Antibody Fv variants against a Thermoprotei transcription elongation factor

The target is a transcription elongation factor from Thermoprotei, or possibly one domain of it: MGKRRKKYKRVVKRIPKIPTVFQCPRCGAKTLSIKFEKLDTPGFKRAIISCGSCGLYAEYPQPVPEILQAVDVYAKFLDLYLEGSIKVETRKPGEGSGLGEGQQLPEGET

The starting Fv, with VH and VL each numbered sequentially: VH: QVQLVQSGAEVKKPGSSVKVSCKASGGTYSSSGFSWVRQAPGQGLEYLGYILPSVGLTRYNQKFKGRVTITADKSTSTAYMELSSLRSEDTAVYYCARGDAYGDDPLGLAYWGQGTMVTVSS VL: DVVMTQSPLSLPVTLGQPASISCRSSQSLDDFIAISNLYWFQQRPGQSPRRLIYKASNRDSGVPDRFSGSGSGTDFTLKISRVEAEDVGVYYCMQIGEKPSTFGQGTKLEIK

This is the structural model for those sequences.
């Protein structure tokens, strides 16, 4: 009975409500993600754009203010992509390491 | 080779609408935009707008005041441009054009259709 | 809108001689990664436009090497080192970086 009164312990993990997955402008799949990495410069972060379906990979060409959200970077990325003003690579989605039995995991989208 | 084949010539009356098609073959549809450009007789080129079919994103030249609508059908690799409330000054050859997505230039107009003559006369 | 101004508008050239076409924009066309979003097109009589140069200086595949593009910021040039009879037509510059995309007025090249 004690377990049931905490009946949603697994759902207690607070999945952010902020969208972190977007539609890819190259392939159209809703598997585009934006990751932020810390910079030495205070108040700024690096943004990395990648698509889990087609392998699109791009680094946002400028430091991003810490206050900006993934959706703000996505809007700017779309503009840069359409203008041809961002370097875009293709990197294969999936297991890059060959980890043997543990590699059945698909790309860690959700 | 990317090829763009447009629909045939049209004669229209003022106040009507025209819809021109552009079918792409020989390239990847989802990684390139369709642009529309027109040329009135004896005049230069004028950009109308584009669609990026992968996400359905469109943008229009405001000069046309919402008279232009650009759509795409991904299953047939075909884009459409509709111009409404036609005027005699809309008489022109209408071109579709596509970028080269492999060159990171989805709207760079690397490939052009043969053009579609639209004549608006009373 | 970004105004694209070509000069000259009419360019009579002797066969085998060089030709030069200027394109000026009302705003800088350089993006923040220092790429100029400027394009050159050729339209031969009765034909669709054909892209010659993309991103100011890059020649398209199949375009003869007598064609070259240069410039940055607001000032751009298309050069033809030795004009041939097949070069007759109208040449347009175009910008993409500012919406809407806009063309220059065109430069009509003719053999005199």
């Amino acid at each position: 009975m004690g377990k049931r009164r905490k009946k949603y312990k697994r759902v207690v993990k607070r999945i952010p409500k902020i969208p972190t997955v977007f539609q890819c402008p190259r392939c159209g799949a809703k598997t585009l993600s934006i990751k932020f990495e810390k910079l030495d410069t205070p108040g700024f972060k690096r943004a990395i754009i990648s698509c889990g379906s087609c392998g699109l990979y791009a680094e946002y060409p400028q430091p991003v203010p810490e206050i900006l959200q993934a959706v703000d970077v996505y809007a700017k990325f779309l503009d840069l992509y359409l203008e041809g003003s961002i370097k875009v690579e293709t990197r294969k989605p999936g297991e890059g390491s060959g980890l043997g039995e543990g590699q059945q995991l698909p790309e860690g989208e959700t | 080779q990317v090829q763009l084949v447009q629909s045939g010539a049209e004669v229209k009356k003022p106040g009507s609408s025209v819809k021109v098609s552009c079918k792409a073959s020989g390239g990847t549809y989802s990684s390139s935009g369709f642009s529309w450009v027109r040329q009135a007789p004896g005049q230069g080129l004028e950009y109308l707008g584009y669609i990026l079919p992968s996400v359905g994103l469109t943008r229009y030249n405001q000069k046309f005041k919402g008279r232009v609508t650009i759509t795409a059908d991904k299953s047939t690799s075909t884009a459409y441009m509709e111009l409404s409330s036609l005027r005699s000054e809309d008489t022109a050859v209408y071109y579709c054009a596509r970028g080269d997505a492999y060159g990171d230039d989805p709207l760079g107009l690397a490939y052009w259709g043969q053009g579609t003559m639209v004549t608006v006369s009373s | 809108d970004v105004v694209m101004t070509q000069s000259p508008l009419s360019l009579p050239v002797t066969l085998g001689q060089p030709a030069s076409i200027s394109c000026r924009s009302s705003q800088s066309l350089d993006d923040f990664i220092a790429i100029s979003n400027l394009y050159w097109f050729q339209q031969r009589p009765g034909q669709s436009p054909r892209r010659l140069i993309y991103k100011a200086s890059n020649r398209d595949s199949g375009v003869p090497d007598r064609f070259s593009g240069s410039g940055s910021g607001t000032d751009f040039t298309l050069k033809i080192s030795r004009v041939e009879a097949e070069d007759v037509g109208v040449y347009y510059c175009m910008q993409i970086g500012e919406k809407p995309s806009t063309f220059g007025q065109g430069t009509k090249l003719e053999i005199k």

All structures and binding effects described here are computed, and none is measured.

The first mutant, VH P106G, comes out behind the starting Fv in the prediction. The proline, in CDR-H3, rests against target Y81 and L82, whereas the glycine version cannot be placed on the target with confidence. Glycine probably costs both a nonpolar surface and the stiffness that the ring gives the loop. The starting Fv remains the parent sequence, the running best on which each mutant is built.

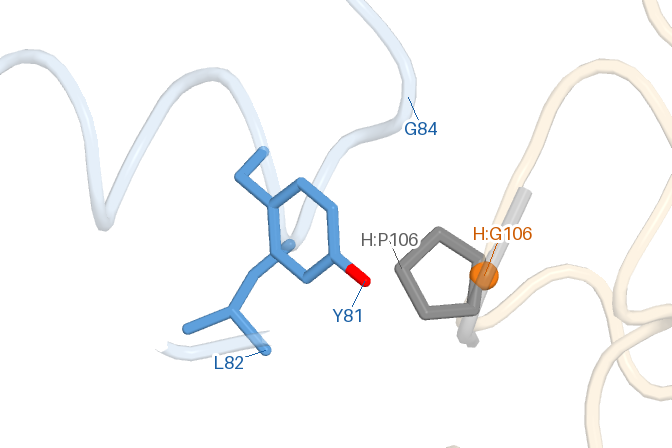
VH P106G laid onto the parent pose, with the old side chain gray, the new residue orange and target Y81, L82 and G84 blue. Each close-up shows one of several predicted models, with close polar atoms joined by dashes; a bond that most other predictions lack is treated as absent in the text.

VH D104T, also in CDR-H3, comes out level with the parent sequence and is not kept. The aspartate only grazes target G84, I86 and V88. Threonine grazes G84 alone, while VL K55 settles against that same residue. The negative charge seems to contribute little at this edge of the interface.

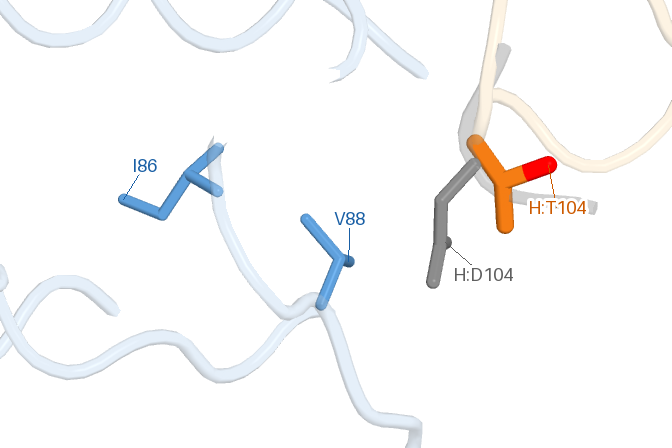
VH D104T with target I86 and V88.

With VH D105S, the prediction puts the mutant ahead. This CDR-H3 aspartate has no stable contact, but serine hydrogen-bonds to the backbone of target L82. Elsewhere, VH S31 gains a bond to the backbone of target R26, and VH L57 leaves target L82. A small hydroxyl plausibly suits the end of this target helix, where exposed carbonyls welcome a donor and repel a carboxylate. The edit joins the parent sequence.

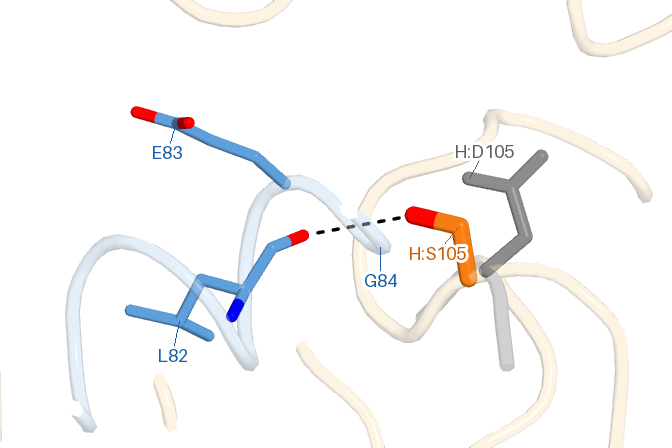
VH D105S with target L82, E83 and G84.

VL F32E comes out ahead in the prediction and is carried forward. In CDR-L1, phenylalanine lies against target P61 and Q62. Glutamate keeps the P61 contact and hydrogen-bonds to Q62, although the bond from VH S31 to target R26 is lost. Glutamate may fit this partly polar loop because its methylenes can meet the proline while its carboxylate accepts a bond from the glutamine.

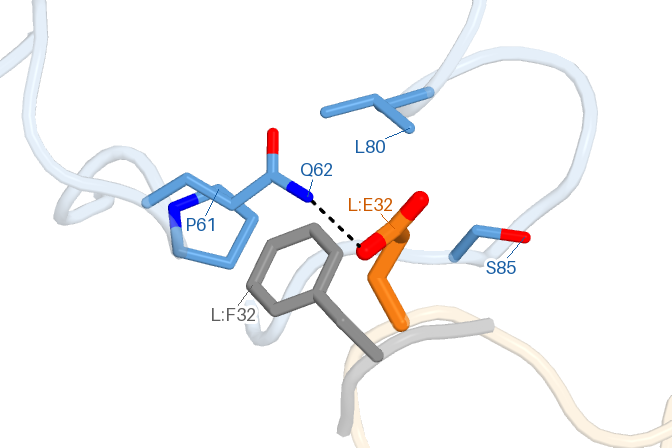
VL F32E with target P61, Q62, L80 and S85.

The prediction is about even for VH G27R. Neither glycine nor arginine makes a lasting target contact from this CDR-H1 position. The bond between VH S31 and the target R26 backbone returns without evident benefit, and the parent sequence keeps its glycine.

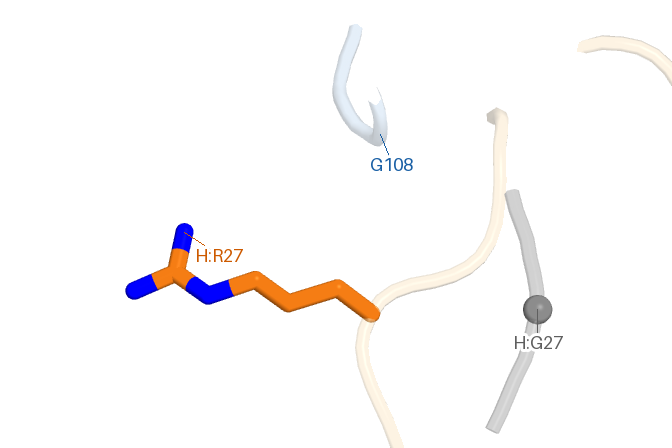
VH G27R with target G108, the parent Fv laid onto the mutant pose.

VL D31E comes out neither ahead nor behind and is set aside. The CDR-L1 aspartate sits against target S85, a contact the longer glutamate gives up. VL E32 also loses its bond to target Q62, while VL I33 and I96 pick up target P61 and E83, respectively. These gains and losses may roughly cancel.

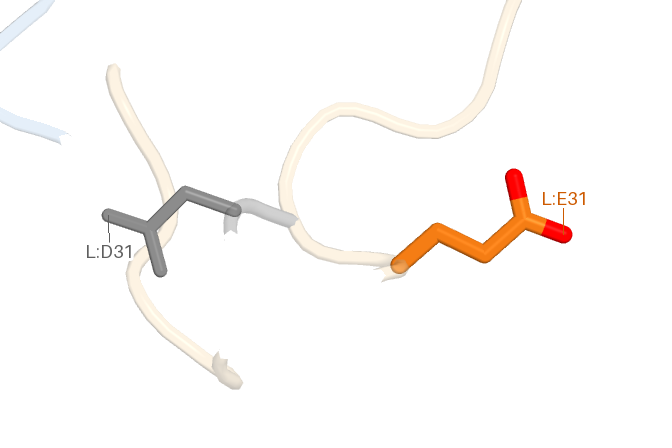
VL D31E, with the parent Fv laid onto the mutant pose and no target residue close enough to draw.

The double mutant VH S54M/VL G97S comes out far behind in the prediction and is dropped. In the parent sequence, VH S54 of CDR-H2 fits against target P25 and makes hydrogen bonds involving backbone atoms with target Q23 and P25. VL G97, in CDR-L3, just brushes target E83. The mutant has no reliable modelled pose. Methionine removes a hydroxyl and adds bulk, while serine could restrict a turn that needs glycine, so either edit or both may be responsible.

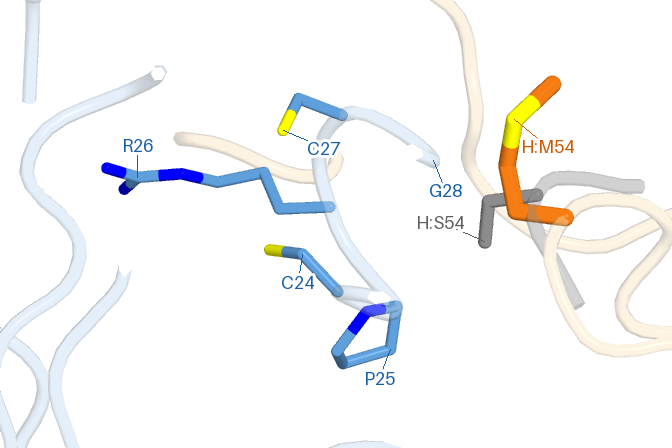
VH S54M with target C24, P25, R26, C27 and G28.

VH L107T puts the mutant behind in the prediction, so leucine stays. That CDR-H3 leucine presses against target L82, and threonine exchanges this contact for a hydrogen bond to the L82 backbone. The likely lesson is that nonpolar contact between the two leucines is worth more than the polar bond replacing it.

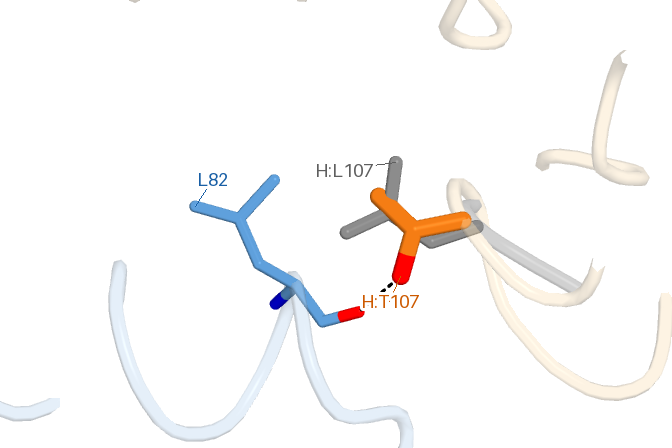
VH L107T with target L82.

VH Y29F/VL N37S finishes level with the parent sequence, and the pair is not adopted. VH position 29, in CDR-H1, has no stable target contact with either ring. In CDR-L1, the asparagine hydrogen-bonds to target S85, whereas the shorter serine only skims target E83 and S85. VL E32 and I96 gain packing with target Q62 and E83, while VH V55 and VL I33 lose theirs with target P25 and S85. The asparagine's bond appears dispensable, at least in this combination.

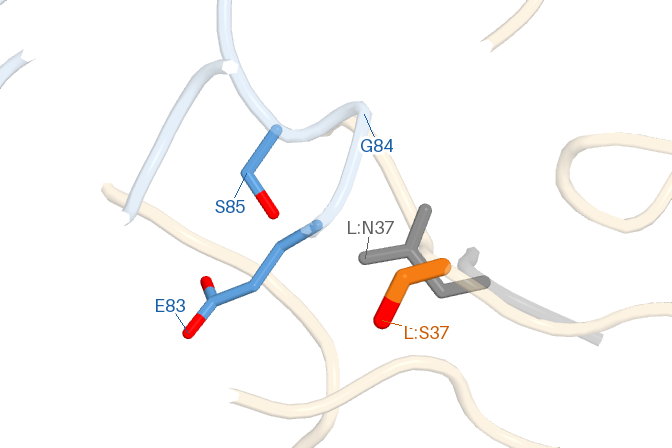
VL N37S with target E83, G84 and S85.

For VH Y29V, the prediction is essentially unchanged, and the parent sequence stands. Valine, like tyrosine, makes no persistent contact with the target. Since a small branched side chain can replace the aromatic ring, this CDR-H1 position seems tolerant of size.

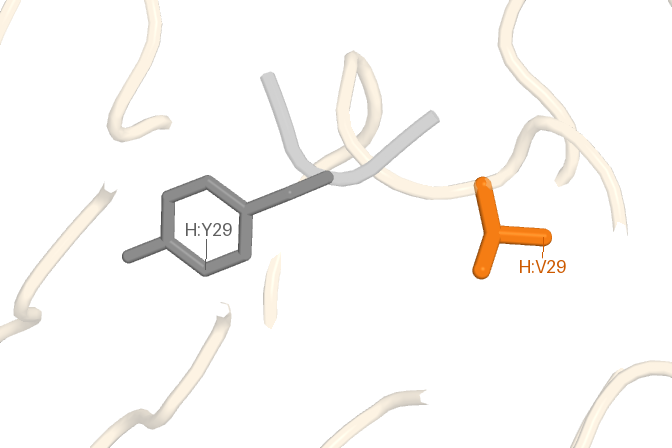
VH Y29V, with the parent Fv laid onto the mutant pose and no target residue within drawing range.

VH V55I moves ahead in the prediction and enters the parent sequence. The CDR-H2 valine lies against target Q23 and P25. Isoleucine holds both and also reaches target L78 in the helix, although neighbouring VH S54 loses its packing with P25. The extra carbon probably fills nonpolar space between the target's loop and helix while preserving valine's branched shape.

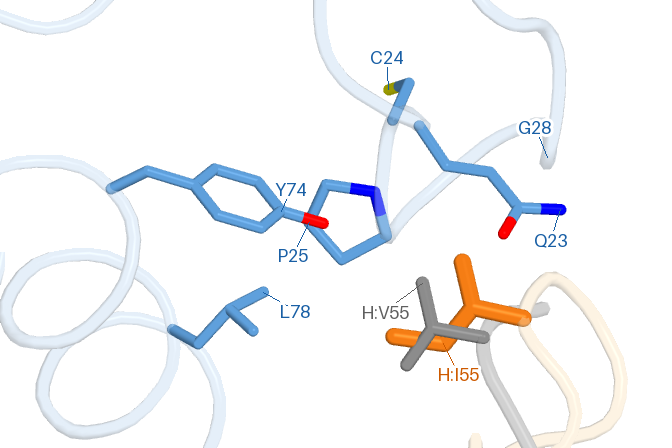
VH V55I with target Q23, P25, Y74, L78 and nearby residues.

With VH G99R, the mutant falls far behind in the prediction and is discarded. Neither residue has a stable target contact from this spot at the base of CDR-H3, yet the pose shifts. VL E32 loses its bond to target Q62, and VL I33 comes away from target S85 and I86, while VL K55 gains a bond to S85. The effect looks indirect, perhaps because arginine cannot fit without displacing the loops around it.

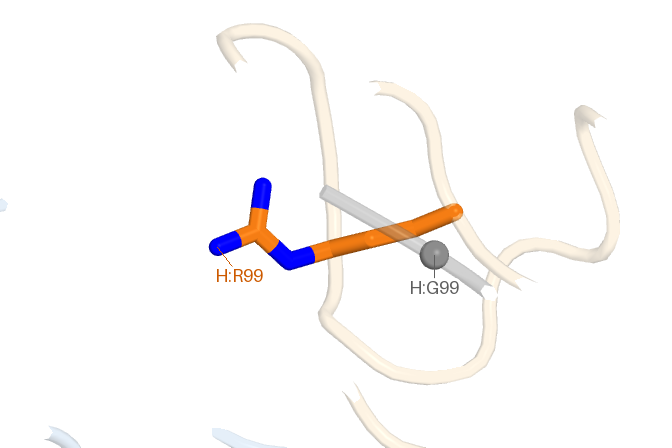
VH G99R, with no target residue near enough to draw.

VH L52N/VL I33V comes out behind by a large predicted margin, and neither edit is kept. VH L52, in CDR-H2, spans target P25 and L82, which asparagine scarcely reaches. VL I33, in CDR-L1, rests on target S85 and I86, whereas valine only brushes target P61 and K87. VH S54 also loses its bond to the target P25 backbone. Both edits reduce nonpolar surface, and their shares of the loss cannot be separated.

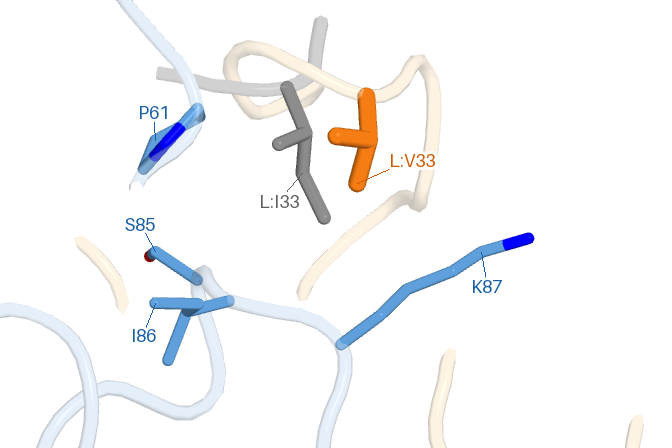
VL I33V with target P61, S85, I86 and K87.

The single edit VH L52I lands behind the parent sequence in the prediction. Isoleucine keeps the contact with target L82 but loses the one with P25. The two side chains are similarly hydrophobic, so shape is the likelier cause: leucine branches farther from the backbone and spans a gap that neither isoleucine nor asparagine bridges well. Leucine is retained.

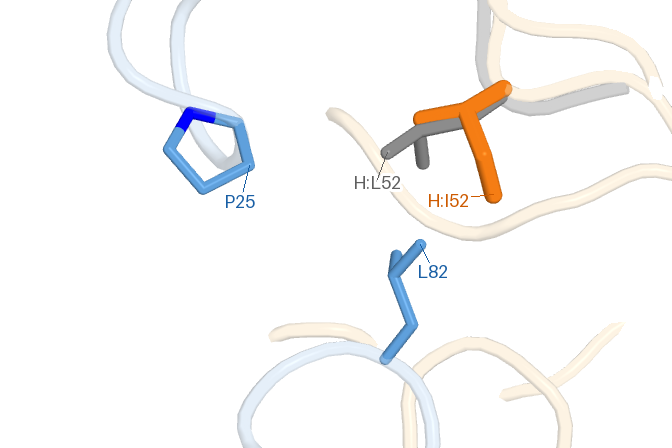
VH L52I with target P25 and L82.

VH P106Y comes out behind in the prediction and is not carried forward. Tyrosine keeps proline's packing with target Y81 and L82, adding a hydrogen bond to Y81 and a main-chain bond with L82. However, VH Y102 loses target R26, VL I33 loses target I86, and VL K55 loses its packing with target G84. Together with the glycine result, this suggests that proline holds CDR-H3 in a shape that serves the wider interface.

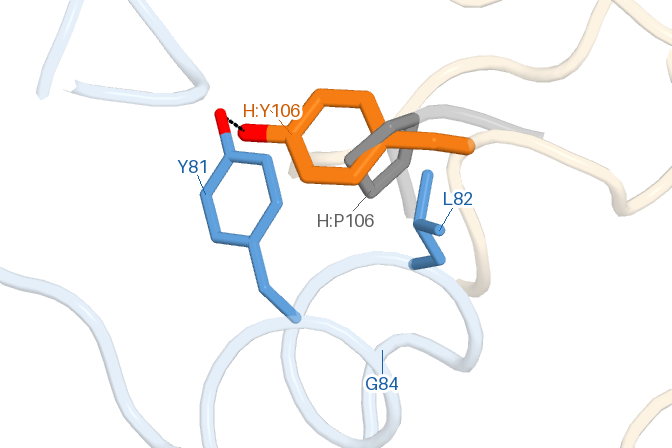
VH P106Y with target Y81, L82 and G84.

VL D31S roughly ties with the parent sequence, which keeps its aspartate. That residue now both touches and hydrogen-bonds to target S85, and serine retains only the touch. VH A101 gains contact with target R26 and VL N37 bonds to the target E83 backbone, while VH Y50 and S105 lose their respective packing and bond with target L82. As with glutamate here, contacts rearrange with little net effect.

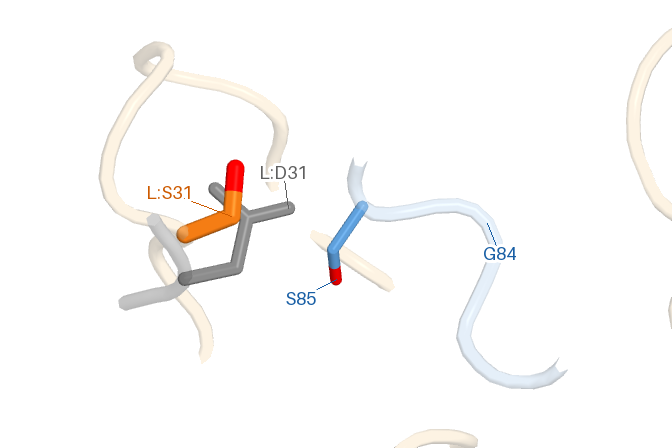
VL D31S with target G84 and S85.

VH Y29F/G33V comes out ahead in the prediction, and both CDR-H1 edits are kept. Position 29 has no stable target contact before or after, while valine at 33 lightly touches target L82, a contact glycine lacks. In CDR-H3, VH S105 gains a bond to the target E83 backbone, and VH L107 gains a main-chain bond with target L82. The pair may help by seating CDR-H3 differently. Earlier mutants involving position 29 come out level, but G33V is never tested alone, so the credit belongs to the pair.

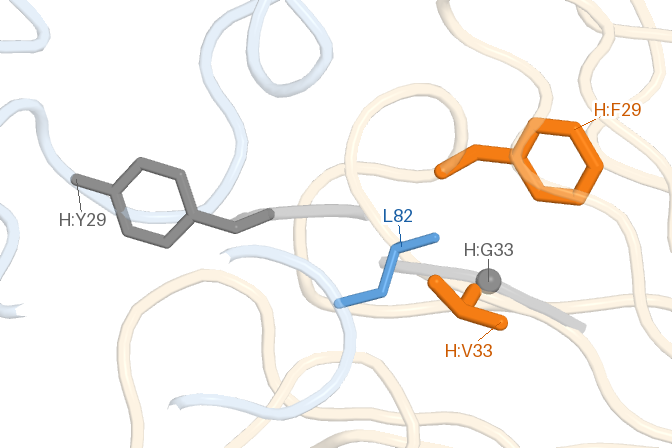
VH Y29F/G33V with target L82, the parent Fv laid onto the mutant pose.

The best design carries VH Y29F/G33V/V55I/D105S and VL F32E, and comes out far ahead of the starting Fv in the prediction, with a confidently modelled interface: VH: QVQLVQSGAEVKKPGSSVKVSCKASGGTFSSSVFSWVRQAPGQGLEYLGYILPSIGLTRYNQKFKGRVTITADKSTSTAYMELSSLRSEDTAVYYCARGDAYGDSPLGLAYWGQGTMVTVSS VL: DVVMTQSPLSLPVTLGQPASISCRSSQSLDDEIAISNLYWFQQRPGQSPRRLIYKASNRDSGVPDRFSGSGSGTDFTLKISRVEAEDVGVYYCMQIGEKPSTFGQGTKLEIK

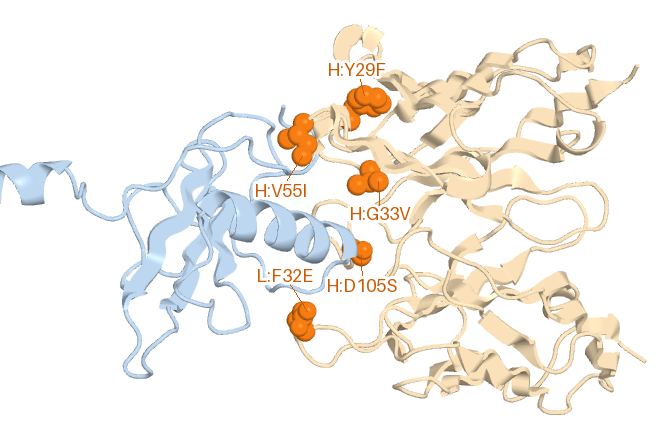
The whole final complex, with the target pale blue, the Fv pale orange and side chains that differ from the start as orange spheres.

The predictions favor a binder that surrounds target L82 with nonpolar side chains and extends that cover to target P25 and L78. In the final model, VH Y50, P106 and L107 meet L82, VH L52 meets P25, and VH I55 reaches Q23, P25 and L78. Shape appears to matter, with leucine preferred at VH 52 and 107, isoleucine at 55 and proline at 106. VH F29 and V33 are favored together.

Around this core, the predictions favor hydrogen-bond donors facing the target backbone: VH S54 at P25, VH S105 at L82 and E83, and VL K55 at E83 and G84. Glutamate is preferred to phenylalanine at VL 32, where it finally lies against target P61 and L80 without the earlier Q62 bond. VH S31 and Y102 on target R26, VL I33 on target S85 and a salt bridge from VL K99 to target D79 add to the rim, though none is tested alone. VH 27, 29 and 104 and VL 31 tolerate the replacements tried.

The predictions argue against arginine at VH 99, aspartate at VH 105, and the pairs VH S54M/VL G97S and VH L52N/VL I33V. They also disfavor replacing VH P106 or L107 with a residue that gains hydrogen bonds at the expense of existing packing.